The target was a KTSC domain-containing protein from unclassified Candidatus Hydrogenedentes, and the sequence used may be only one domain of it. The site comprised a strand and its adjoining loop, together with nearby helices.

Target sequence: MKTTAMASLKRITSAQMEAEHQALLRAFVYDAEGNTLTLHIRYPYEVDLDTIQTPSDLLGQVHHLSMKAWMTNVHLHFFIQRVCEIKEWNIYR

The binder was an antibody Fv, with starting sequences: VH: EVQLVQSGAEVKKPGESLKISCKGSGYSFTKRPISWVRQMPGKGLEWMGFIHPGTGKINYAPSFQGQVTISADKSISTAYLQWSSLKASDTAMYYCARFPGPSPDKNSASWGQGTLVTVSS VL: DIQMTQSPSSLSASVGDRVTITCRASQSILNFLAWYQQKPGKAPKLLIYAASNLQSGVPSRFSGSGSGTDFTLTISSLQPEDFATYYCQQLYKRPLTFGQGTKVEIK

All structures and effects on binding described here came from prediction, and none from laboratory tests. Heavy and light chain residues carry the prefixes H: and L:, numbered sequentially along each chain, while target residues have no prefix. Each variant was made from and compared with the template, the best design up to that point.

## Variant 1: H:F50Y, H:P102D and L:N31D

The interface after H:F50Y in CDR-H2, H:P102D in CDR-H3 and L:N31D in CDR-L1 was predicted to be less stable. These substitutions added a hydroxyl and two negative charges. Neither the starting design nor the variant could be placed reliably on the target, so no contacts explained the difference. The starting design remained the template.

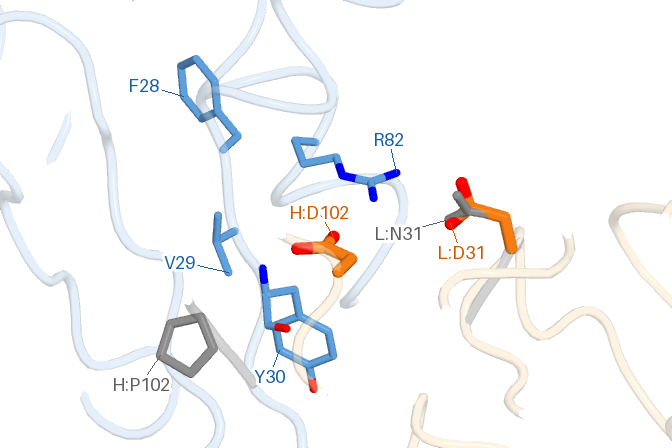
H:P102D and L:N31D near F28, V29, Y30 and R82, with the old binder laid onto the new pose, old side chains in gray, new ones in orange and target residues in blue. These views use one predicted model apiece and draw its polar contacts as dashes; the text goes by what most predictions agree on, which may be fewer bonds.

## Variant 2: H:P102I

For the H:P102I variant, predicted binding improved. The Fv now took up a defined position, with H:I102 in CDR-H3 resting against R26 on a target helix. Isoleucine may have suited the hydrocarbon stem of that arginine, and removing proline may also have let the loop adopt a better shape. This variant became the template.

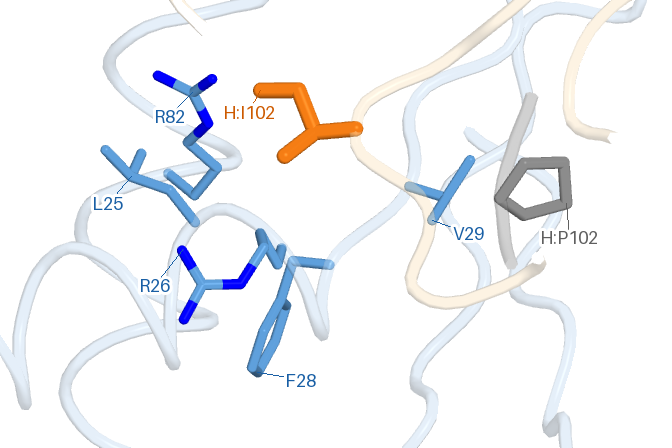
H:P102I near L25, R26, F28, V29 and R82, with the old binder laid onto the new pose.

## Variant 3: H:F50Y

H:F50Y on its own appeared highly detrimental to predicted binding. H:F50 had lain against E33 in the target loop, whereas the tyrosine variant had no dependable pose. Tyrosine differs only by a hydroxyl, which suggests that the edge of the ring had no room for it, or no suitable partner once it was buried. Phenylalanine was retained.

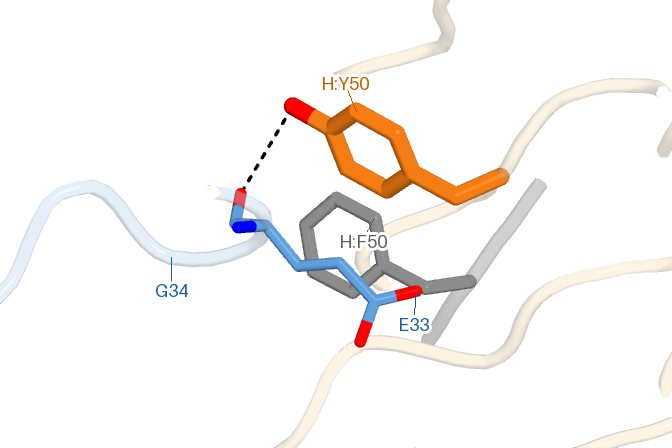
H:F50Y beside E33 and G34.

## Variant 4: H:G101L

The H:G101L variant looked like a better binder than the template in the model. Glycine at this CDR-H3 position had only grazed V29 and Y30, while leucine packed against V29 and D31, probably covering strand surface that glycine had left open.

Other contacts shifted too. H:K57 formed a salt bridge with D48, L:R94 formed one with D50, and the backbone of L:Y92 hydrogen-bonded to Y30. In exchange, L:L30 and L:F32 left I86, and L:N31 lost its hydrogen bond to R82. H:G101L was carried forward.

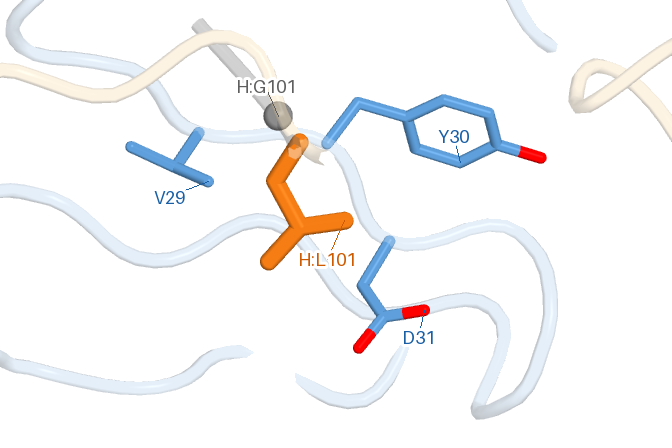
H:G101L beside V29, Y30 and D31.

## Variant 5: H:L101I, H:I102V and L:Y92D

The interface after H:L101I, H:I102V and L:Y92D was predicted to be far less stable, and no reliable pose remained. In the template, H:L101 covered V29 and D31, and H:I102 only brushed R26 and V29. L:Y92 in CDR-L3 hydrogen-bonded to Y30, E88 and the backbone of I86. A short, negative aspartate would be a poor partner for E88, although the effect could not be separated from the CDR-H3 changes. None of the substitutions was kept.

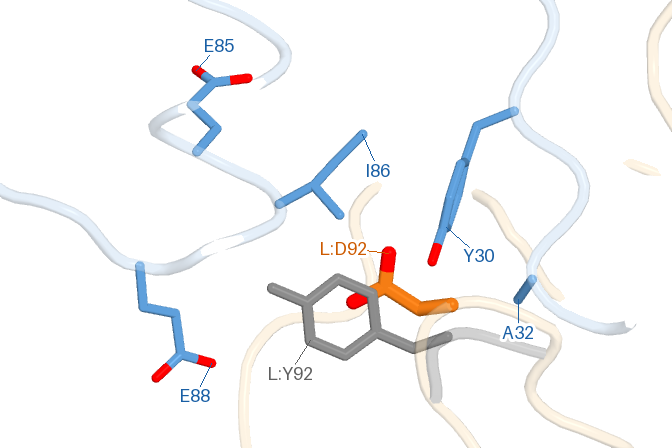
L:Y92D among Y30, A32, E85, I86 and E88.

## Variant 6: H:P33D, H:F99G and H:I102L

For the variant with H:P33D, H:F99G and H:I102L, predicted binding deteriorated sharply, leaving the placement of the Fv uncertain. H:P33 in CDR-H1 had packed against D31 and E33, and H:F99 in CDR-H3 against E33, while H:I102 had made only glancing contact. Aspartate may have been repelled by those acidic residues, and glycine may have left a gap beside E33. No single cause was isolated, and the template stood.

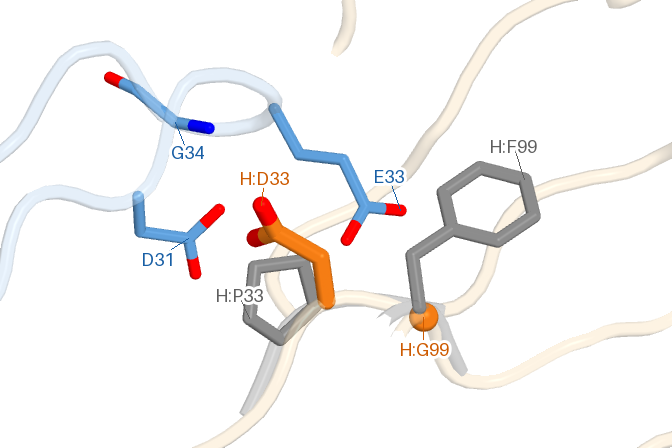
H:P33D and H:F99G near D31, E33 and G34, with the variant laid onto the earlier design's pose.

## Variant 7: L:L30W

L:L30W appeared strongly detrimental to modelled binding. The leucine in CDR-L1 had rested on E85 in a target helix, and with tryptophan the complex was no longer well defined. The large, rigid indole was plausibly too bulky for this spot. The substitution was dropped.

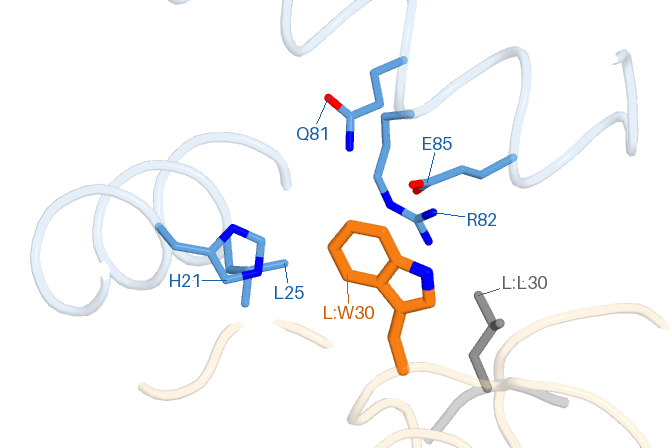
L:L30W near target residues H21, L25, Q81, R82 and E85.

## Variant 8: H:S35E, H:T55I and H:L101E

The variant with H:S35E, H:T55I and H:L101E looked like a far worse binder than the template in the prediction, and it could not be placed with confidence. H:S35 in CDR-H1 had hydrogen-bonded to E33, H:L101 had covered V29 and D31, and H:T55 in CDR-H2 had no consistent contact. Both glutamates put negative charge where the template met a target carboxylate. Repulsion was therefore a likely cause, though the share of each substitution was unknown. The template was unchanged.

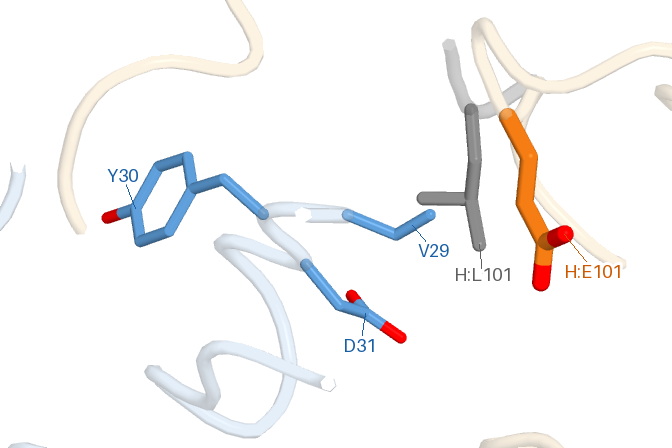
H:L101E near V29, Y30 and D31, with the variant laid onto the earlier design's pose.

## Variant 9: H:F50Y, L:R94Y and L:L96K

The interface after H:F50Y, L:R94Y and L:L96K was computed to be much less stable, with no trustworthy pose. All three original residues had packed against E33. H:F50 also touched G34, and L:R94 in CDR-L3 hydrogen-bonded to the E33 backbone and paired with D50. Tyrosine could not replace that salt bridge, and lysine at L:96 put a charge in place of a nonpolar contact. However, H:F50Y alone had already caused a large predicted loss, so the light chain substitutions could not be judged. All three were discarded.

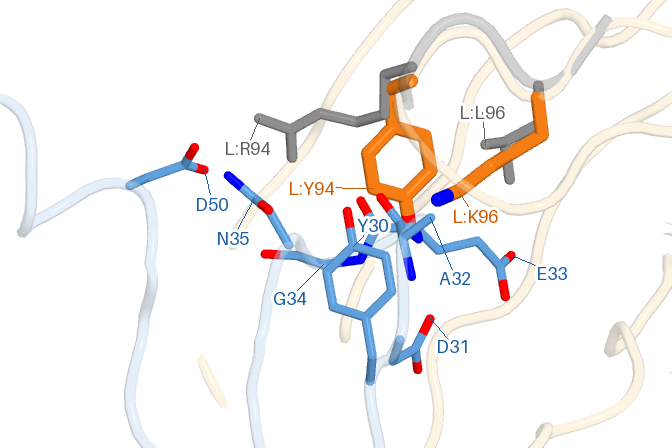
L:R94Y and L:L96K near target residues Y30 to N35 and D50, with the variant laid onto the earlier design's pose.

## Variant 10: H:S35T

For the H:S35T variant, binding was predicted to improve. Threonine kept the hydrogen bond that serine had made to E33, and the framework residue H:W47 began to pack against and hydrogen-bond to the same glutamate. The added methyl group may have tightened the pocket around E33. Although H:F50 lost contact with G34 and the salt bridge between L:R94 and D50 opened, this variant became the template.

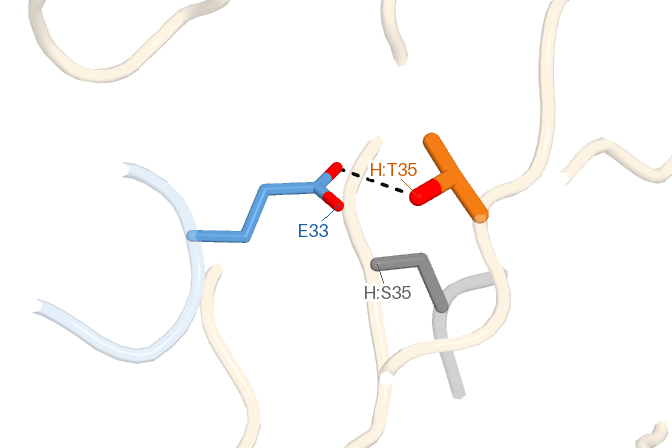
H:S35T beside E33.

## Variant 11: H:P33K

H:P33K appeared very detrimental to predicted binding. Proline had packed against D31 and E33, whereas lysine formed a salt bridge with D31 and touched E33 and G34. In CDR-H3, H:I102 moved from R26 to Y30, gaining a backbone hydrogen bond, and H:P104 moved from target H40 to L25. L:K93 lost its salt bridge with E88.

These contacts did not readily explain so large a loss. The compact, rigid proline may have shaped the rim of the pocket in a way that a new charge pair could not make up for. Proline was retained.

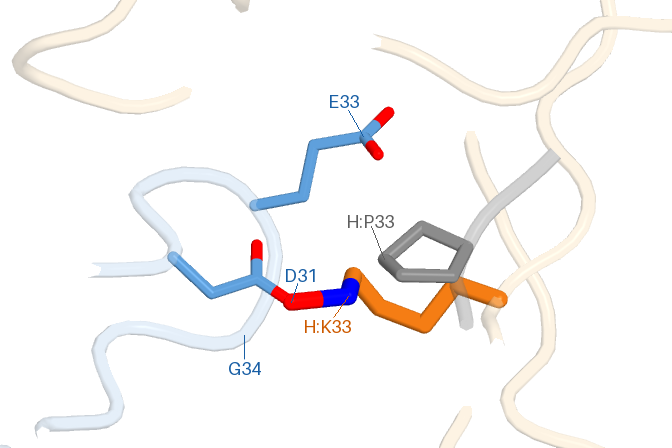
H:P33K beside D31, E33 and G34.

## Variant 12: H:F99M, H:S108F and L:L30I

The variant with H:F99M, H:S108F and L:L30I looked like a better binder than the template in the model. H:M99 packed against E33 as phenylalanine had, and L:I30 stayed on E85. Position H:108 in CDR-H3 made no lasting target contact with either side chain.

Elsewhere, H:T35 gained packing against E33, and H:I102 left R26 to lie on Y30 with a hydrogen bond between their backbones. H:P104 lost contact with target H40. Flexible methionine may have let the pocket settle, but no substitution could be credited individually. All three were carried forward.

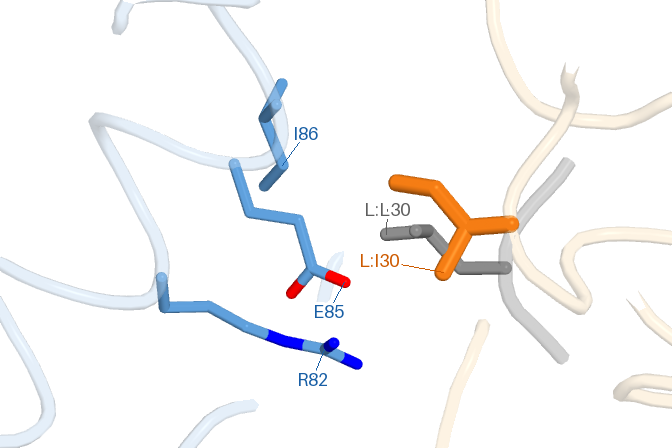
L:L30I near R82, E85 and I86.

## Variant 13: H:L101I

The interface after H:L101I alone was predicted to be less stable. Isoleucine still packed against V29 and D31, but neighbouring H:I102 lost both its packing and its backbone hydrogen bond with Y30, and H:P104 slid from L25 to target H40. Isoleucine branches closer to the backbone than leucine, which may have pushed the loop out of line with the strand. Leucine stayed in the template.

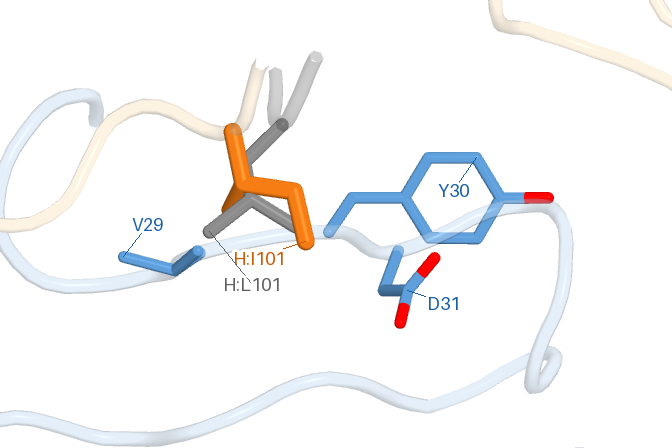
H:L101I beside V29, Y30 and D31.

## Variant 14: L:Y92N

For the L:Y92N variant, modelled binding deteriorated. Asparagine preserved the backbone hydrogen bond to Y30, but lost tyrosine's packing on I86 and its hydrogen bonds to E88 and the I86 backbone. It was presumably too short to reach them. L:I30 picked up contact with I86, while H:D105 lost its salt bridge with R26. Tyrosine was kept.

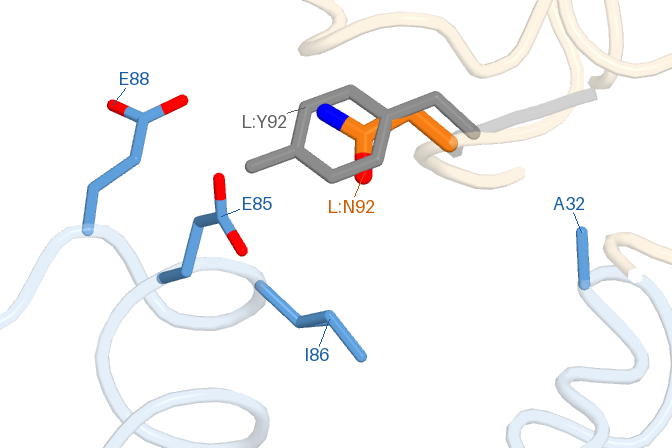
L:Y92N near A32, E85, I86 and E88.

## Variant 15: L:I30K

L:I30K appeared highly detrimental to computed binding. Lysine packed against E85 as isoleucine had, and added a salt bridge with E88. H:R32 also paired with D31, and H:F50 touched G34. However, L:F32 came away from R82, and L:Y92 lost its backbone hydrogen bond to Y30. The long, charged side chain may have unseated the light chain at a cost greater than the new salt bridges repaid. The template was retained.

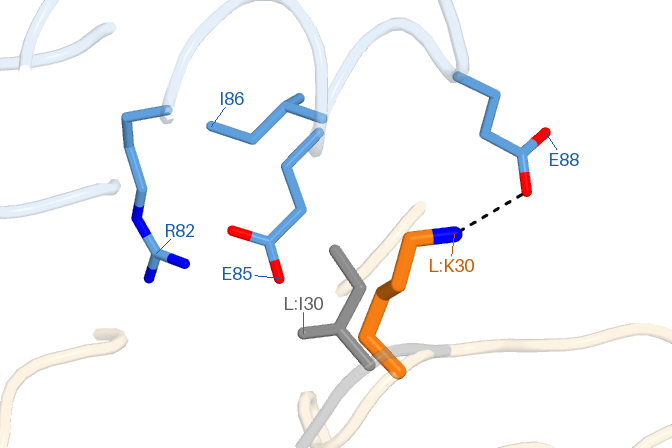
L:I30K near R82, E85, I86 and E88.

## The resulting design

Variant 12 was the best design overall, carrying H:S35T, H:F99M, H:G101L, H:P102I, H:S108F and L:L30I. It was predicted to bind far better than the starting design, with a confidently modelled interface.

Final sequences: VH: EVQLVQSGAEVKKPGESLKISCKGSGYSFTKRPITWVRQMPGKGLEWMGFIHPGTGKINYAPSFQGQVTISADKSISTAYLQWSSLKASDTAMYYCARMPLISPDKNFASWGQGTLVTVSS VL: DIQMTQSPSSLSASVGDRVTITCRASQSIINFLAWYQQKPGKAPKLLIYAASNLQSGVPSRFSGSGSGTDFTLTISSLQPEDFATYYCQQLYKRPLTFGQGTKVEIK

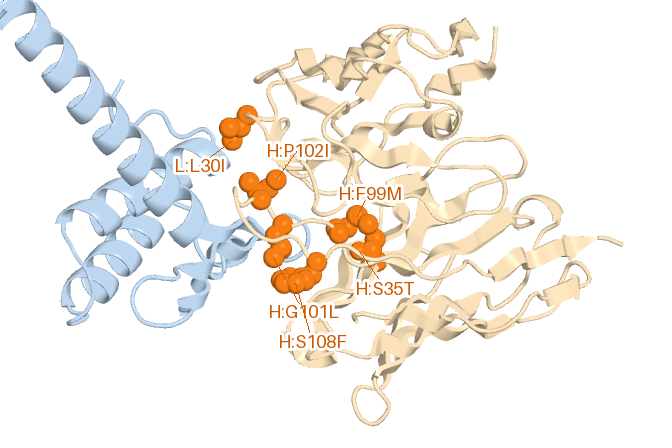
The whole final complex, with the target in pale blue, the binder in pale orange and side chains that differ from the start as orange spheres.

## What the predictions favored

The predictions favored a close-fitting, largely uncharged pocket around E33. H:T35 and H:W47 supplied hydrogen bonds, while H:P33, H:F50, H:M99 and L:L96 formed nonpolar walls. Along the target strand, they favored leucine at H:101 over V29 and D31, and isoleucine at H:102, which paired its backbone with Y30.

On the light chain, the preferred residues were a medium-sized aliphatic one at L:30 against E85 and a tyrosine at L:92, long enough to reach I86 and E88. L:F32 packed against Y30, R82 and I86. The final model also had salt bridges from H:K57 to D48 and D50, L:R94 to D50, L:K93 to E88 and H:D105 to R26, though none of these binder residues was tested alone.

The clearest things to avoid were tyrosine at H:50, isoleucine at H:101, asparagine at L:92 and tryptophan at L:30. Acidic residues facing D31 or E33 appeared only in combinations, all with much weaker predicted binding. Positive charge was no shortcut on this acidic surface either: lysine at H:33 or L:30 formed a salt bridge, yet each was predicted to bind far worse than the compact nonpolar residue it replaced.